Designing a nanobody against an Erysipelothrix thioredoxin family protein

The surface covered by this nanobody is one face of a helix, together with a neighbouring strand and nearby loops, on a thioredoxin family protein from Erysipelothrix sp. Hydrophobic side chains occupy its middle, and charged ones line its edges. All structures and outcomes here are computed, so every statement about binding is a prediction from a modelled interface rather than a measurement.

Target sequence: MKTLLFPTGKHLVEVPCNTCDATYSLSEVAHRVAQKFENIEYHLLPMDEQLPEIAKAWDVTQVPALVLIDEGEIVGKVHGYQPDEILELYIQAKMKEEIY

Starting nanobody: EVQLVESGGGLVQPGGSLRLSCAASGRTPSIIAMGWYRQAPGKGRELVAGITTEDGRKGYADSVKGRFTISRDNAKNTLYLQMNSLRPEDTAVYYCAFLEENRSGGFINIKAYWGQGTLVTVSS

In silico complex, binder last:
């Protein structure tokens, strides 16, 4: 699936959950894990009027979600909490990056 | 459901070599990646090496690059870690993991299957 929002480069883009309470969140894990790869940027989408349209366009049916984008292509999607070490392997597999 | 059993751990002197094996039994058609992890006493579990199922692309942590090699059998039921030039800091319990991705009930799920681990001790 192609997207115009992140047309080049490698991105981990979080689609947030506006109604969730979390003591350990996908945001903290995603941010930490992204820092272990030189070429990957983490983004948290703002909770504004455009969010539902972006989520629909990306076929994100459950939130919070992490969407993996490589050169404008959605190559993976993850829902909910994932431990750092599992997300690292998933990113390596989907985004063709080496572990730091 | 898949079950993973590691073997090949033991006591080895610095500079030595060991080969770890991870035997998989059961069926899981949606495995996208496999990895070796290690957990040293008092530390978190860290990814050491990974390999993708589709194209066999490998990746390594900086601390083991050039010394460790991940591979798998073409029968695709056994994962290996060749560990050369072992150092005392490589002492850890080593785990294999298989990473499944599937869409179930409108959800995108990642599931990790873990072995119970094999101890590697590098000491004089």

Numbering runs sequentially along each chain and follows no antibody scheme. At the start, binder Ile32 and Ala33 in CDR1 and Leu99, Ile110 and Ala112 in CDR3 cover the target's helical patch of Ile86, Leu89 and Tyr90, helped by framework Tyr37, Leu47 and Trp114. CDR2 meets the end of the helix, while CDR3 extends toward target Lys77 on the strand.

The first design, L99S+I108W, alters CDR3, where Leu99 rests on target Ile86, Leu89 and Tyr90 and Ile108 lies against target Lys77. It comes out far behind the start in the prediction, with no reliable bound arrangement. Serine may leave the hydrophobic patch uncovered, or tryptophan may crowd the strand, but the two effects cannot be separated.

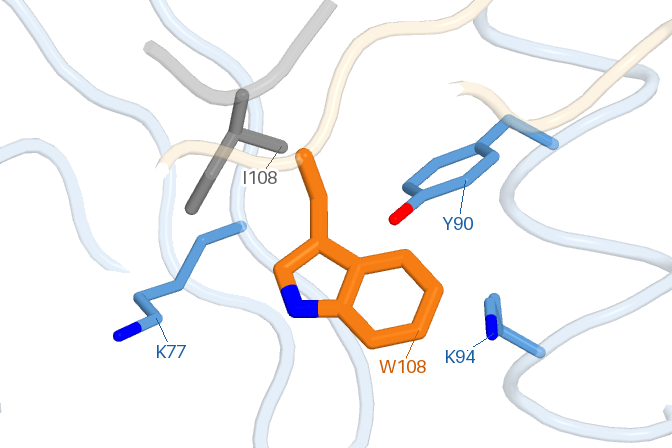
I108W is shown near target Lys77, Tyr90 and Lys94, with the old side chain gray, the new one orange and target residues blue. Only one of the repeated predictions is pictured each time, with dashes for its possible hydrogen bonds; the description keeps to bonds found in a majority of the models.

G59Y+E101Y replaces CDR2 Gly59, which grazes target Gln92 and Ile99, and CDR3 Glu101, which has a hydrogen bond to target Tyr90 and a salt bridge to target Lys94. Predicted binding is greatly reduced from the start, and the binder cannot be placed with confidence. A ring may not fit where glycine sits, and losing the carboxylate could also matter.

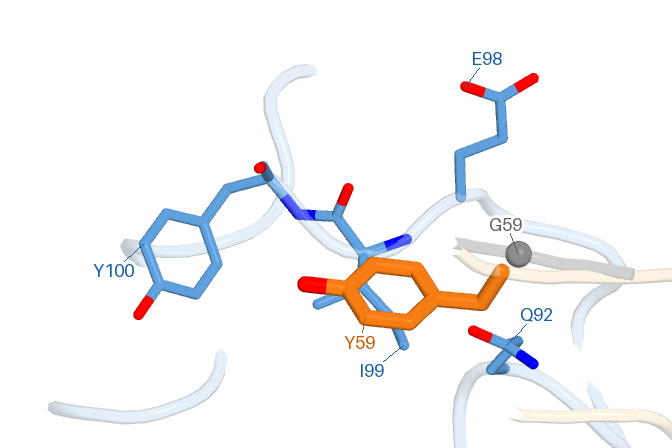
G59Y is laid onto the earlier design's pose beside target Gln92, Glu98, Ile99 and Tyr100.

R57T+E101P changes the same glutamate along with CDR2 Arg57, which hydrogen bonds to the backbone of target Gln92 and Ala93 and leans on target Lys96. The pair is predicted to be harmful, so the start is retained. Thr57 still touches Lys96, which gains a salt bridge to binder Asp55, but Pro101 makes no lasting contact, and binder Arg45 loses its salt bridge to target Glu85. The missing glutamate bonds and proline's restricted backbone are plausible causes.

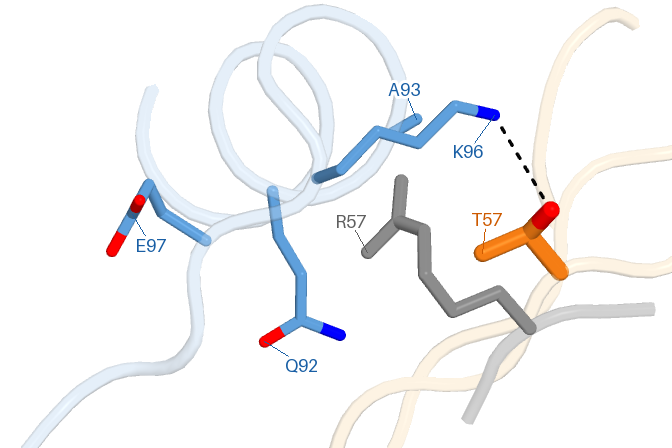
R57T appears with target Gln92, Ala93, Lys96 and Glu97.

R57F alone exchanges that arginine, with its bonds to the target backbone, for an aromatic residue. Predicted binding is improved, making this the best design so far. Phe57 lies against target Lys96, and binder Asp55 again pairs with that lysine. Lysine has a hydrocarbon stem and a charged tip, so a ring beside a carboxylate probably suits it well. R57F is carried forward.

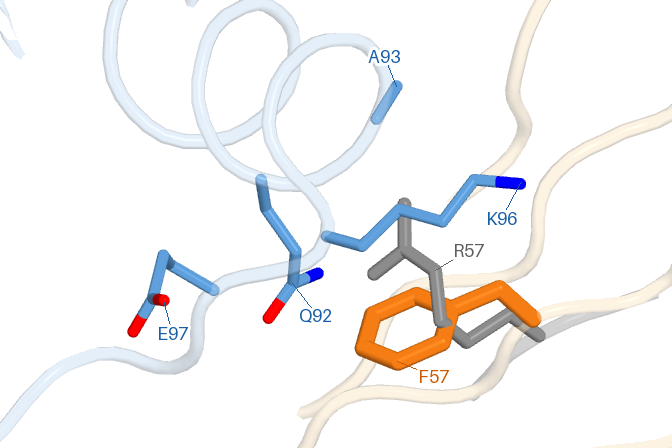
Target Gln92, Ala93, Lys96 and Glu97 are drawn around R57F.

I110L reshapes a CDR3 side chain that now touches target Val78 and Tyr90. Against the best design so far, predicted binding is essentially unchanged, and the swap is not kept. Leucine also reaches target Gln82 and Ile86, but binder Leu99 loses touch with Ile86, so the packing may simply be redistributed.

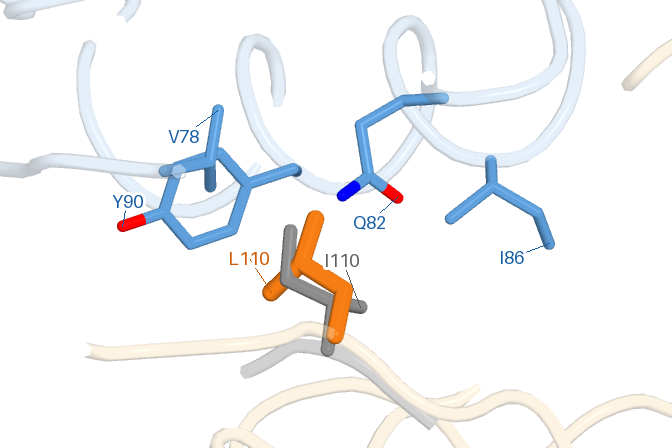
I110L is shown among target Val78, Gln82, Ile86 and Tyr90.

G105L adds a side chain to a CDR3 glycine that only brushes target Thr61. It is predicted to be harmless, with no gain, and glycine stays. Leucine remains just as marginal to Thr61, and probably buries too little surface to matter.

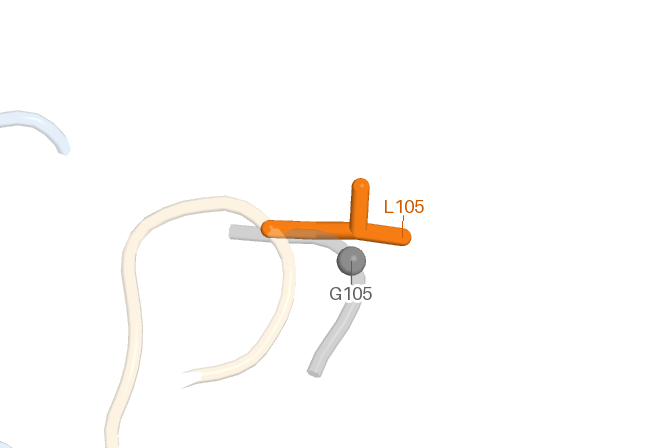
G105L is shown with no target residue close enough to draw.

T52L enlarges the CDR2 threonine that sits on target Ala93. This design falls behind the best so far in the prediction. Leucine keeps Ala93 and adds target Lys96, so the contacts do not explain the result, although a larger side chain may fit awkwardly so near the helix.

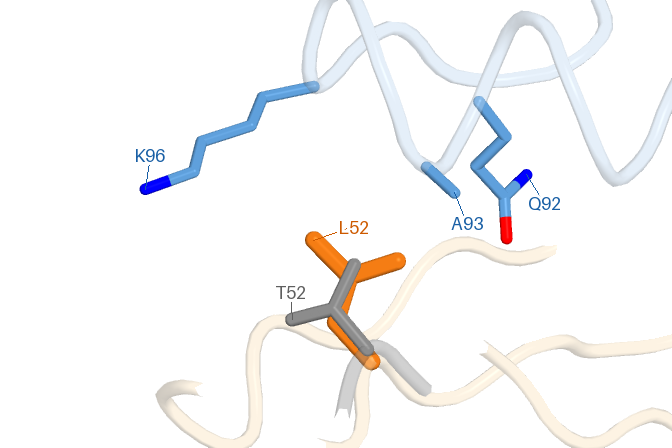
T52L appears beside target Gln92, Ala93 and Lys96.

I110D puts a charge where the binder's isoleucine meets target Val78 and Tyr90. Predicted binding is reduced, and the swap is dropped. Aspartate keeps Tyr90 but loses Val78, while binder Leu99 leaves target Ile86 and binder Glu101 loses its hydrogen bond to Tyr90. Taking a carboxylate out of water is likely costly in such nonpolar surroundings.

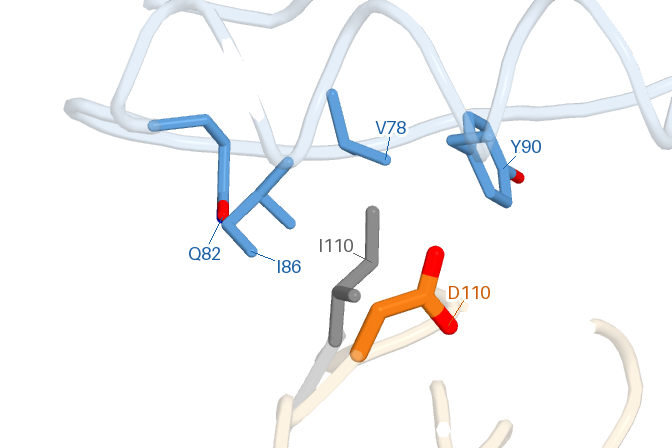
Target Val78, Gln82, Ile86 and Tyr90 are drawn with I110D.

E101W+G106Q replaces the binder glutamate that holds target Tyr90 and Lys94, plus CDR3 Gly106, whose backbone hydrogen bonds to target Thr61. The prediction puts it behind the best design so far. Trp101 only skims Lys94, and Gln106 makes glancing contact with target Asp59 and Lys77. Both positions give up well-directed polar bonds, and either loss could be responsible.

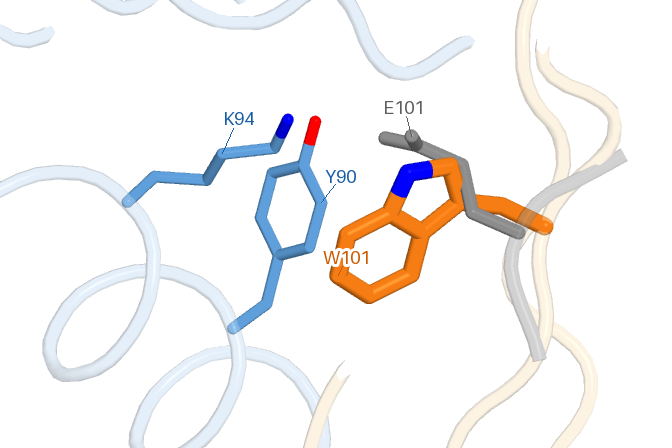
E101W is shown next to target Tyr90 and Lys94.

D55N+F107N changes CDR2 Asp55, the salt-bridge partner of target Lys96, and CDR3 Phe107, which rests against target Gln62. The design comes out about level with the best so far in the prediction and is not adopted. Asn55 hardly reaches Lys96, while Asn107 stays against Gln62 and hydrogen bonds to its backbone. A gain may offset a loss, or neither swap may matter much.

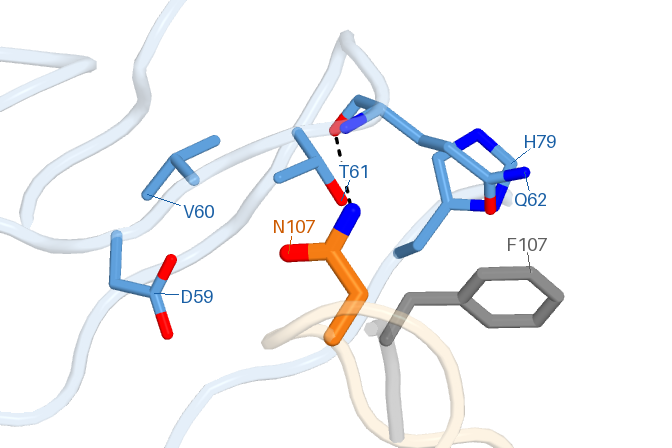
F107N appears with target Asp59, Val60, Thr61, Gln62 and His79.

F57L+I110H exchanges the binder's ring on target Lys96 and its isoleucine on target Val78 and Tyr90. Predicted binding is sharply reduced relative to the best design so far. Leu57 still meets Lys96. His110 keeps Tyr90 and hydrogen bonds to target Gln82, but loses Val78. Binder Leu99 and Glu101 lose the same contacts as with I110D, and framework Tyr60 loses a backbone bond to target Glu98. The parallel suggests that polarity suits position 110 poorly, despite new hydrogen bonds elsewhere, though F57L may share the blame.

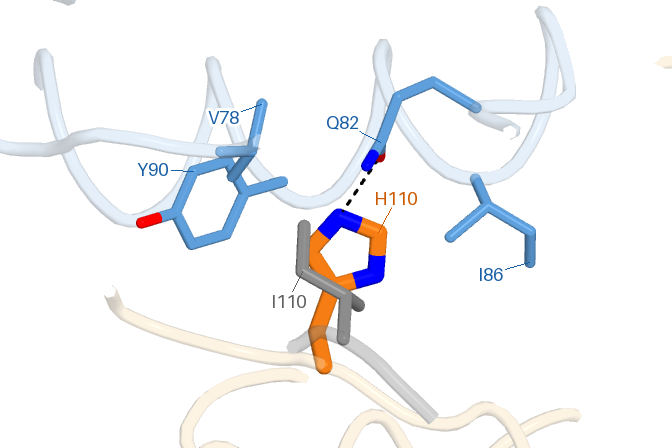
I110H is drawn among target Val78, Gln82, Ile86 and Tyr90.

G59Y+L99F places rings at binder Gly59, now lightly touching target Gln92 and Glu98, and binder Leu99, seated on target Ile86, Leu89 and Tyr90. The combination is predicted to be very harmful and is set aside. No dependable complex emerges, so crowding is only a guess. Both designs containing G59Y fare badly in the prediction, but neither tests it alone.

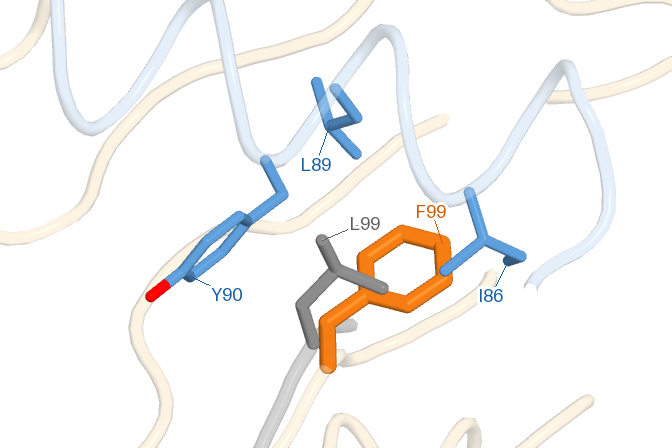
L99F is shown with target Ile86, Leu89 and Tyr90.

M34K+I108S alters CDR1 Met34, in faint contact with target Leu89, and CDR3 Ile108, which lies along target Lys77. It comes out ahead in the prediction, and both swaps join R57F in the best design so far. Lys34 remains peripheral, whereas Ser108 forms a backbone-to-backbone hydrogen bond with Lys77 and also bonds to target Tyr90. Framework Asp62 gains a backbone bond to target Ile99, although some packing on target Val78 and Ile86 is lost. A small residue may let CDR3 settle against the strand, but Lys34 could contribute indirectly.

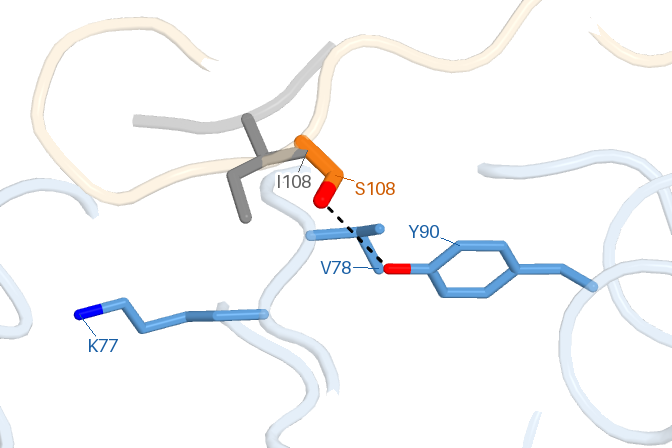
I108S appears beside target Lys77, Val78 and Tyr90.

E54S removes a charge from a CDR2 position with no persistent target contact. Predicted binding is about the same as for the new best design, which stands. Serine makes no lasting contact either, probably because the position faces solvent.

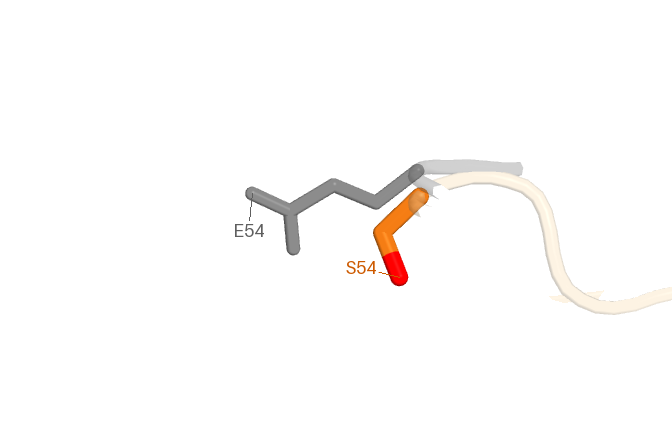
E54S is shown without target residues, as none is near enough.

S104F introduces a ring at a CDR3 serine that also lacks a stable target partner. The prediction treats it as neutral, and serine is retained. Phenylalanine finds no steady contact, so its hydrophobic surface presumably goes unused.

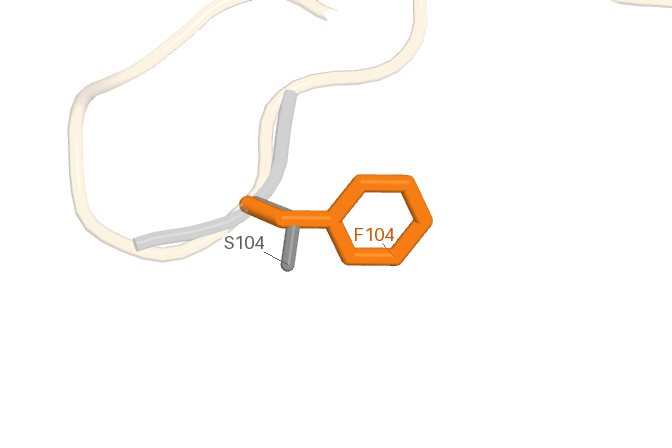
S104F is pictured with no target residue within drawing range.

F107V+I110L changes two CDR3 residues. In the best design so far, Phe107 spreads over target Val60, Thr61, Gln62, Ala65, Lys77, Val78 and His79, and Ile110 touches target Gln82, Ile86 and Tyr90. The pair is predicted to be helpful and is kept. Val107 retains Val60, Gln62, Lys77 and His79, and Leu110 adds Val78 to its predecessor's contacts. The backbone of binder Gly106 bonds to target Thr61 and Lys77, while binder Ser108 gives up its bond to Tyr90. The smaller valine may let the loop fit more snugly. I110L alone is neutral in the earlier design, but that background differs, so neither swap can claim the credit.

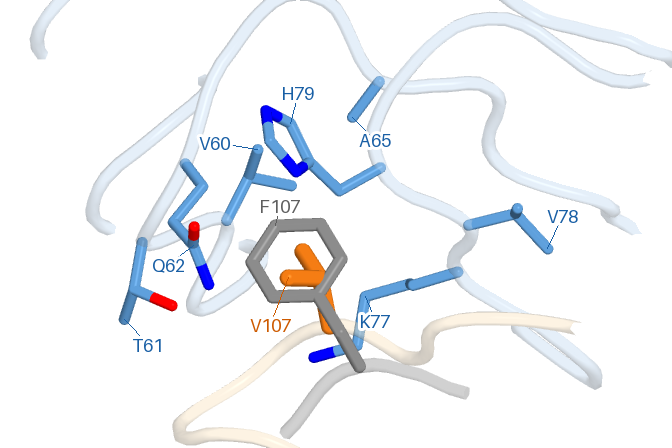
F107V is shown with target Val60, Thr61, Gln62, Ala65, Lys77, Val78 and His79.

The best design overall is M34K+R57F+F107V+I108S+I110L. It comes out far ahead of the start in the prediction, with a confidently modelled interface.

Final nanobody: EVQLVESGGGLVQPGGSLRLSCAASGRTPSIIAKGWYRQAPGKGRELVAGITTEDGFKGYADSVKGRFTISRDNAKNTLYLQMNSLRPEDTAVYYCAFLEENRSGGVSNLKAYWGQGTLVTVSS

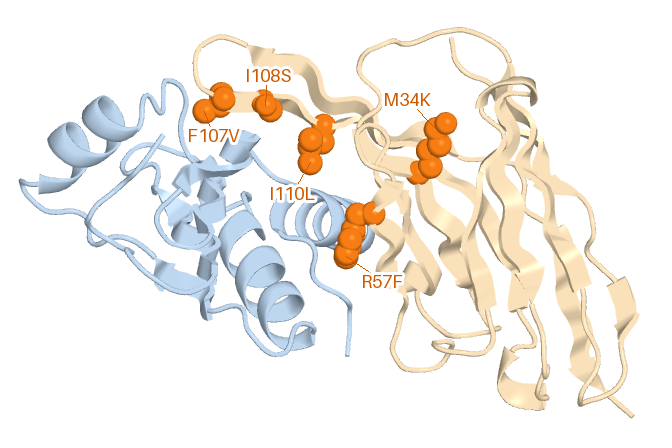
The whole final complex shows the target in pale blue and the binder in pale orange, with side chains that differ from the start as orange spheres.

The predictions favor a hydrophobic cover over target Ile86, Leu89 and Tyr90. Binder Leu99 and a leucine or isoleucine at 110 supply it, alongside Ile32, Ala33, Leu47, Ala112 and Trp114, which are never varied. Along target Lys77 and His79, they favor a compact CDR3 stretch of Gly106, Val107 and Ser108 that hydrogen bonds through its backbone.

At the rim, the favored binder gives target Lys96 an aromatic neighbour at 57 with Asp55 nearby, keeps Glu101 for target Tyr90 and Lys94, and retains the small Thr52 against target Ala93. The swaps tried at binder positions 54, 104 and 105 make little predicted difference.

The clearest things to avoid, according to the predictions, are aspartate at binder position 110 and leucine at 52. Paired swaps also caution, less directly, against histidine at 110, tyrosine at 59, tryptophan at 108, and replacing the binder's Leu99, Glu101 or Gly106.